The starting design was a nanobody that lay against a bacterial endonuclease III domain-containing protein, using CDR2, CDR3 and part of its framework.

Target sequence: MQIRLVEIYQRLLSHYGPQGWWPGDGAFEIAVGAILTQNTSWKNAEAAILRLKEAGVLSPLRMRQLPMAELAELIRPSGYYRVKAERMHRFLSFLEERYRLDLEAMLSRPLKQIREELLAVKGIGPETADSILLYAGGHPIFVVDAYTKRIFARHGLVREGCSYSELQDLAMGSLPREAGLFNEYHALLVRLGKERCRRTPRCSGCVLQYLLDRPAGG

Starting nanobody: QVQLVETGGGLVQPGGSLRLSCTASGFILKDSWMYWVRQAPGKGLEWLSEILTKSGFTSYADSVKGRFTISRDNAKNTLYLQMNSLQPDDTAVYFCAKRQKKPGGYDGRRDYWGQGTQVTVSS

Folding the sequences together gives this model.
């Protein structure tokens, strides 16, 4: 099992090369991106980030001071923009109350503590919290998304219906605990999930095809 | 100031071996995520191998697995690529590189690269 996780990483990296995740200038932009990309494409989240930059409000203080209606309008390209504006406001309120809007100070704290605090913010689930911790904070935590669950289930590494925490524990218990590895692995799994391992899998020509006990079709 | 200098390239016969060296200055190599890439004539960049920070975890492209070995000598701040069983298809310019860590992970466009060293495999 554990040897298989390492092999999958190495095969994906050999095939796709380094992915260069996560694009963004500084920790706050990365954290905002993680919230904005919920239930949308990165292209849409990126468009919203550009509007925030052009308006001069892509900073904790400026965004905290921005009325929610104005924030919602600026992030409209990301979709679900009223809900995301509320989530952003709750995140900024948390950051203000606990860390005086100092994101770097928050990210310098012990991983377990920050994670518990982020998960307590309404609208921030495990995937978003761990994305902030890994990509903005450089903490060695494995991010699980739908692509990760699908690929690992199809290759018999976990059962279908495996929880987020079960899959994360498997990965972190089987791999070297390094943020760079977790960063790259997550990006490679998304790449495979988008190109081959879709809801209807395209297993022909897939770099992981040789690992299948039974072809999923495709 | 970060610098990477590759040495050890040259002409070798098929089946031969070479060891490339990448001398690093301006940073501590053992705390850095390092990798090797190559560019054959008229082709794009091909990632070959990486070595991660403290763990020393290594990975290899399928095209070189079993023939190439990445290693480092932390006392000399030098990264190595031992290349065995070389074939004409291994002819390329070889670069060592350092991943640039930034808030948000890694961005390949900001990595540091050496100047490259030519390896030619020919009878």
């Amino acid at each position: 099992m554990q040897i298989r996780l390492v092999e999958i990483y190495q095969r994906l990296l050999s095939h796709y090369g380094p992915q260069g995740w996560w694009p963004g200038d500084g920790a706050f932009e990365i954290a905002v991106g993680a919230i904005l990309t919920q239930n949308t494409s990165w292209k849409n989240a990126e468009a919203a980030i550009l509007r925030l930059k052009e308006a001069g409000v892509l900073s904790p203080l400026r965004m905290r001071q921005l009325p929610m209606a104005e924030l919602a309008e600026l992030i409209r390209p990301s979709g679900y923009y009223r809900v995301k504006a509320e989530r952003m406001h709750r995140f900024l309120s948390f950051l203000e109350e606990r860390y005086r809007l100092d994101l770097e100070a928050m990210l310098s704290r012990p991983l377990k503590q920050i994670r518990e605090e982020l998960l307590a913010v309404k609208g921030i689930g495990p995937e978003t919290a761990d994305s902030i911790l890994l990509y903005a904070g450089g903490h060695p935590i494995f991010v699980v998304d739908a692509y990760t669950k699908r690929i690992f289930a199809r290759h018999g590494l976990v059962r279908e219906g495996c929880s987020y925490s079960e899959l994360q524990d498997l990965a972190m218990g089987s791999l070297p605990r390094e943020a760079g590895l977790f960063n790259e692995y997550h990006a490679l799994l998304v790449r495979l999930g988008k190109e081959r391992c879709r809801r209807t899998p395209r297993c022909s020509g897939c770099v992981l095809q040789y690992l299948l006990d039974r072809p999923a079709g495709g | 100031q970060v610098q990477l200098v590759e040495t050890g390239g040259g002409l070798v016969q098929p089946g031969g071996s070479l060891r490339l060296s990448c001398t690093a200055s301006g940073f501590i190599l053992k705390d850095s995520w390092m990798y090797w890439v190559r560019q054959a004539p008229g082709k794009g960049l091909e990632w070959l191998s990486e070595i991660l920070t403290k763990s020393g975890f290594t990975s290899y492209a399928d095209s070189v697995k079993g023939r190439f070995t990445i290693s480092r000598d932390n006392a000399k701040n030098t990264l190595y690529l031992q290349m065995n069983s070389l074939q004409p298809d291994d002819t390329a310019v070889y670069f060592c590189a350092k991943r640039q860590k930034k808030p948000g992970g890694y961005d390949g466009r900001r990595d540091y690269w050496g100047q490259g060293t030519q390896v030619t495999v020919s009878s």

Numbering runs sequentially along each chain. The binder's W47, E50 and F57 covered a target helix bearing V6, Y9 and L13, while its T53 and S55 hydrogen-bonded to target E178. CDR3 paired its backbone with that of target W21 and Y135. Every structure here was computed, and every binding outcome is a prediction from a modelled interface, not a measurement.

In the first design, G104L with D107Q, the predicted hold on the target was weaker. The glycine had made backbone hydrogen bonds to target W22 and Y135, whereas neither new residue found a lasting partner, and the binder shifted. Leucine may have been too bulky for that close approach, though the two replacements were not separated.

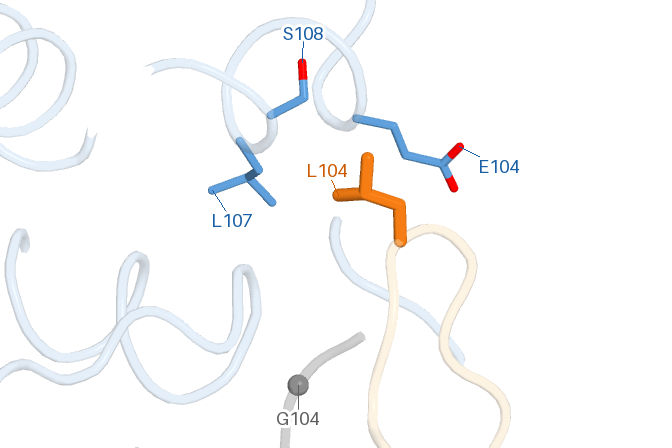
G104L near target E104, L107 and S108, with the old side chain gray, the new one orange and target residues blue. Throughout, dashed lines are the polar contacts of just the one model drawn; the text goes by what most predictions agree on, which may be fewer bonds.

With D107K in place, the binder was predicted to bind about as before. The aspartate had grazed target G20, and in a shifted pose the lysine grazed target G24, so neither charge seemed much engaged.

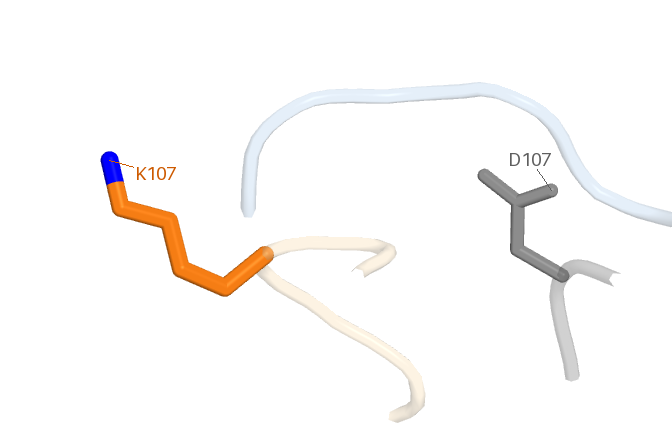
D107K, with no target residue close enough to be drawn.

Relative to the working design, still the original, W33T with P103R made the modelled interaction neither stronger nor weaker. The arginine formed a salt bridge with target E104 and a hydrogen bond to S108. However, binder position 33 left target G180, the pose moved, and binder R99 lost its salt bridge to target E184. Gains and losses may have cancelled.

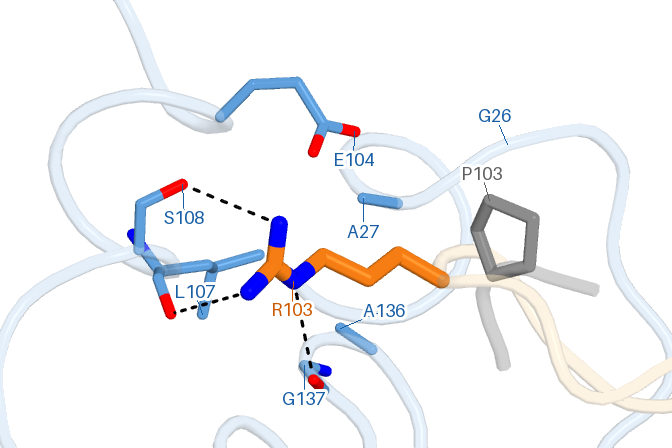
P103R among target residues including E104, L107 and S108.

Given G104N, the binder was expected to bind about as strongly. Asparagine rested against target A27 and A136 and exchanged the glycine's backbone bonds for others to target G137 and G138, apparently an even trade.

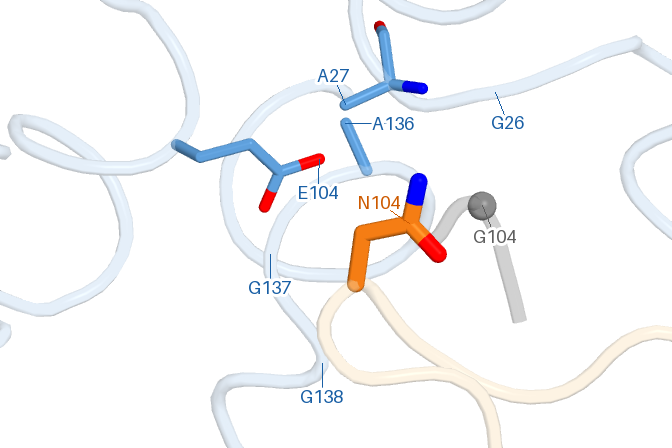
G104N beside target A27, A136, G137 and G138.

When R99P and K102R went in, predicted affinity fell. Proline removed the salt bridge to target E184, and the new arginine made no persistent contact. The lost charge pair, or proline's constraint on the loop, could have been responsible.

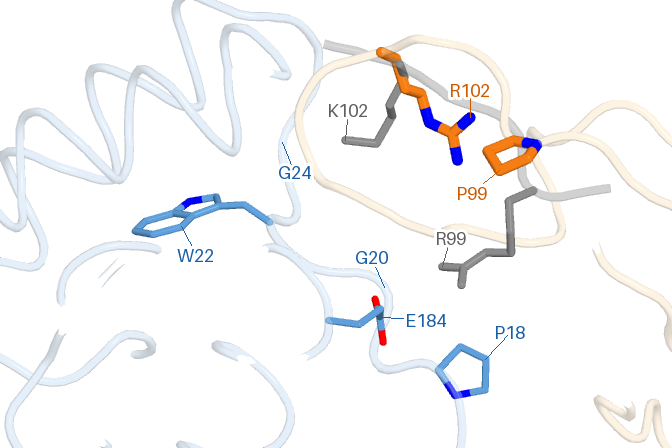
R99P and K102R with target W22, G24 and E184.

In the F57K design, the computed hold was far weaker. Phenylalanine had nestled against target V6, Y9 and P176, and with lysine the binder could not be placed reliably. A charged group was probably a poor match for this largely nonpolar patch.

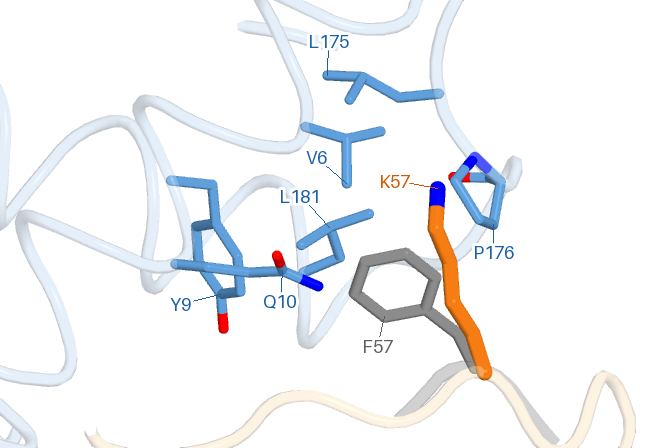
F57K near target V6, Y9 and P176.

Once S55N and Y106I were introduced, the binder was predicted to bind far more loosely. The serine had hydrogen-bonded to target E178, while the tyrosine had touched target G180 and paired backbones with W21. No dependable pose emerged, and either replacement could have been the cause.

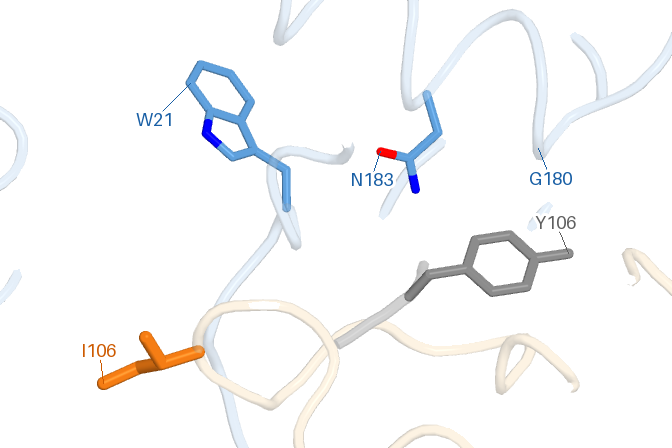
Y106I with target W21, G180 and N183.

Compared with the working design, F57W with R110Y made the modelled interaction far weaker, and the binder's placement became uncertain. Binder R110 had only brushed target D25, so crowding by tryptophan at target V6 and Y9 was a plausible but unproven explanation.

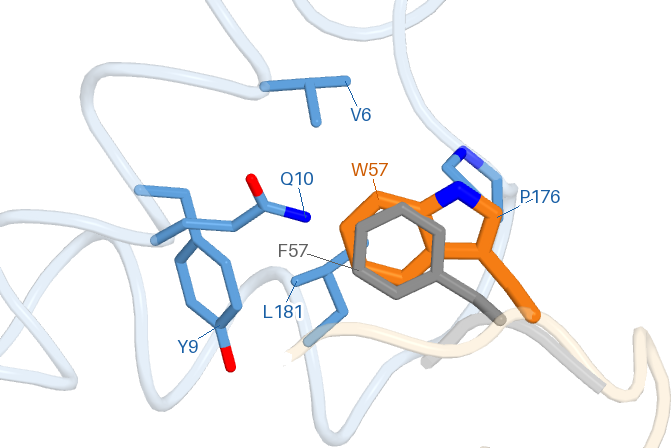
F57W beside target V6, Y9, Q10 and P176.

Edited by K102R and P103R, the binder was expected to bind more strongly, and this became the working design. Its R102 lay against target I30, and R103 traded proline's contacts with target G26 and A27 for a salt bridge to E104. Binder R109 also paired with target D25, although G104 lost a backbone bond. Positive charge appeared to suit this acidic area, but each replacement had appeared earlier in another pair without a net gain.

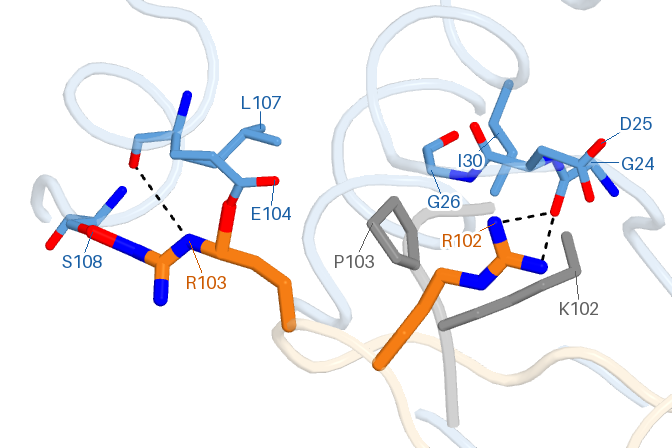
P103R and K102R with target D25, I30 and E104.

When T53S and F57L were added, predicted affinity rose, and both were carried forward. Serine kept threonine's hydrogen bond to target E178 and added one through its backbone. Leucine still covered target V6 and Y9, and in the shifted pose binder K54 reached target E178 and binder Y60 bonded to target S14. The smaller side chains may together have let CDR2 settle more snugly.

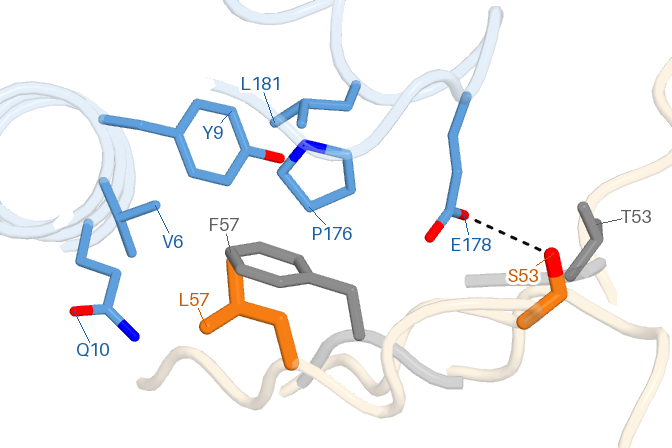
F57L and T53S with target V6, Y9 and E178.

In the design with S59G and G104Q, the predicted hold was essentially unchanged. Binder position 59 made only glancing contacts before and after. Glutamine leaned on target G26 but gave up the glycine's backbone bonds, by then to target G26 and A136. The contacts did not explain why that cost so little.

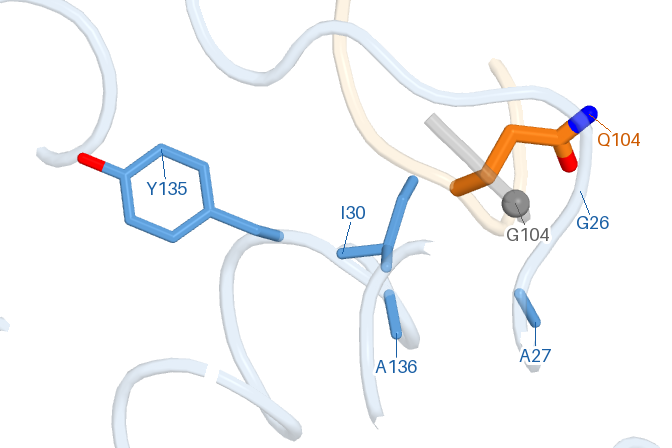
G104Q near target G26, A27 and A136.

With S55R and G104I installed, the binder was predicted to bind far more loosely, and it had no trustworthy pose. The small original residues had sat close to the target, serine at P176 and E178 and glycine at G26 and A136. A long arginine or a branched isoleucine could have spoiled that fit.

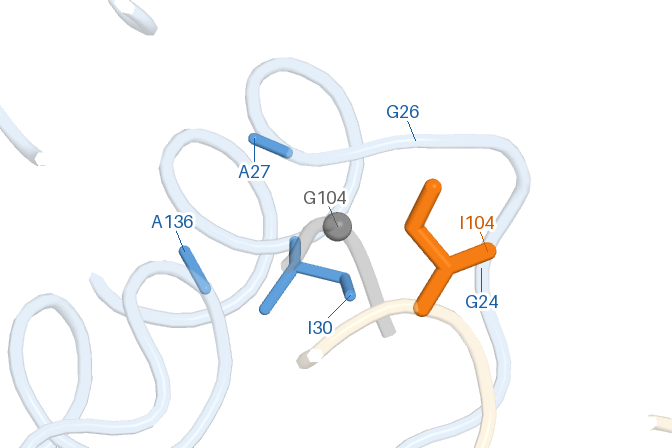
G104I near target G26, I30 and A136.

Against the working design, W33Y with R103Y left the modelled interaction about level. Binder Y33 kept the contact with target G180. In a shifted pose, Y103 exchanged arginine's contacts with target L107 and G137 for G26 and A27, and hydrogen-bonded to target E104. A large neutral donor could apparently serve here too.

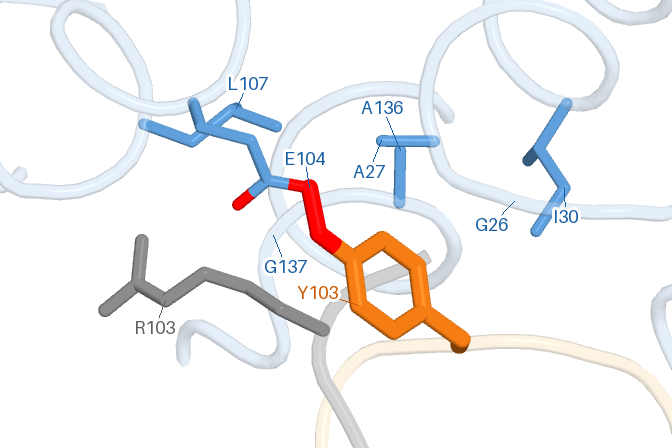
R103Y among target G26, A27, E104 and L107.

Given W33T alone, the binder was expected to bind more strongly, and the replacement was kept. Tryptophan had rested on target G180, threonine made no lasting contact, and binder R103 lost some packing against target E104, so the contacts did not account for the gain. The same replacement had brought no net benefit alongside P103R in the starting design, suggesting that context mattered.

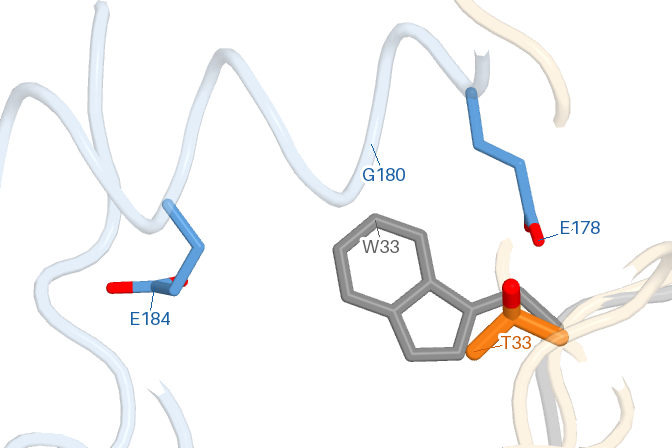
W33T with target E178, G180 and E184.

When D107S went in, predicted affinity fell. The aspartate had no regular target partner and serine merely skimmed target D25, but neighbouring binder residues G104 and Y106 lost backbone bonds to target A136 and W22. Position 107 may have helped shape the loop, though probably not through negative charge alone, since lysine had been tolerated earlier.

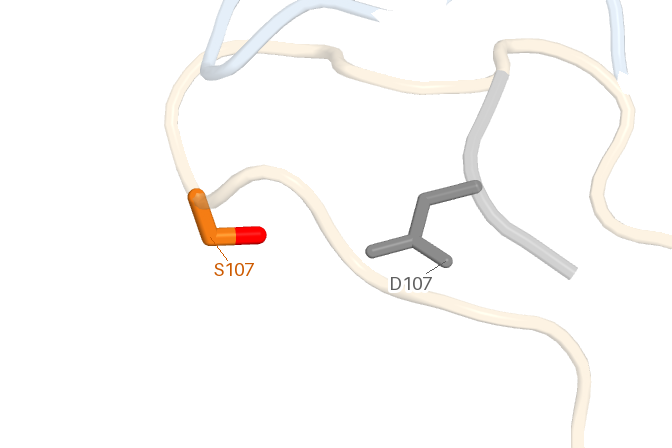
D107S, with no target residue near enough to appear.

In the K54L design, the computed hold was about the same. Both residues lay against target E178 and bonded to it through their backbone, so lysine's charge seemed dispensable.

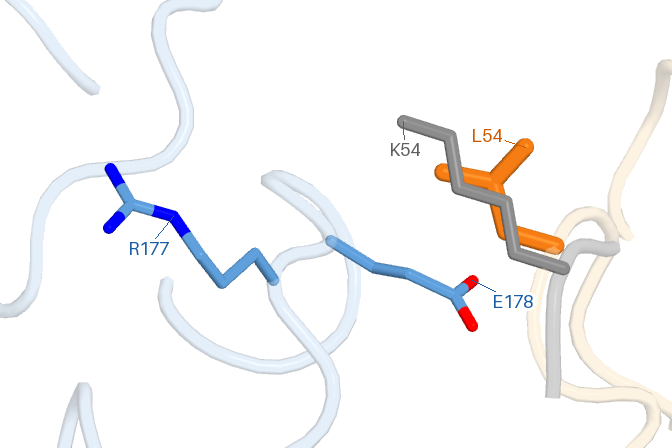
K54L beside target R177 and E178.

The best design overall carried W33T, T53S, F57L, K102R and P103R. It was predicted to bind far better than the start, with a confidently modelled interface.

Final nanobody: QVQLVETGGGLVQPGGSLRLSCTASGFILKDSTMYWVRQAPGKGLEWLSEILSKSGLTSYADSVKGRFTISRDNAKNTLYLQMNSLQPDDTAVYFCAKRQKRRGGYDGRRDYWGQGTQVTVSS

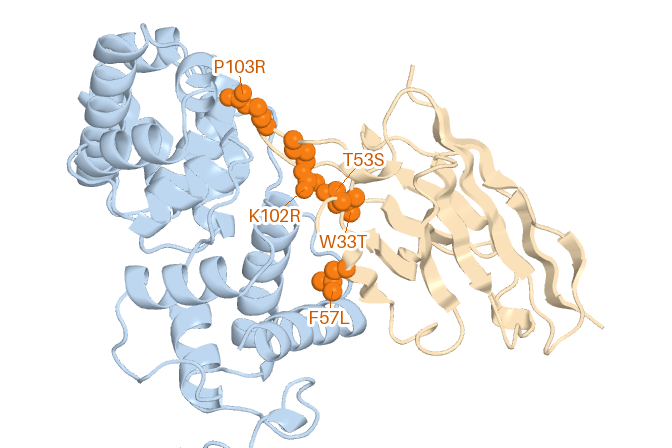
The final complex, with the target pale blue, the binder pale orange and the side chains that differ from the start as orange spheres.

Taken together, the predictions favored a binder that engaged three areas of this target. On the helix from target V6 to S14, binder W47 and L57 supplied nonpolar cover and E50 hydrogen-bonded to target Y9. Position 57 suited a moderately sized hydrophobic residue. Around target E178, binder residues 53 to 55 offered backbone hydrogen bonds, with small hydroxyl side chains at 53 and 55 and some freedom at 54. In the third area, a long hydrogen-bond donor at binder position 103 reached target E104, with arginine favored alongside R102, while binder G104 and Y106 paired backbones with target G26, A136 and W22.

The clearest things to avoid in the binder were lysine at 57 and serine at 107, each predicted to weaken binding on its own. Position 104 accepted glycine, asparagine or glutamine, whereas designs with leucine or isoleucine there fared worse. Those two were tried only in pairs, as were larger residues at 55, tryptophan at 57, proline at 99 and isoleucine at 106, so the predictions argued against them less firmly.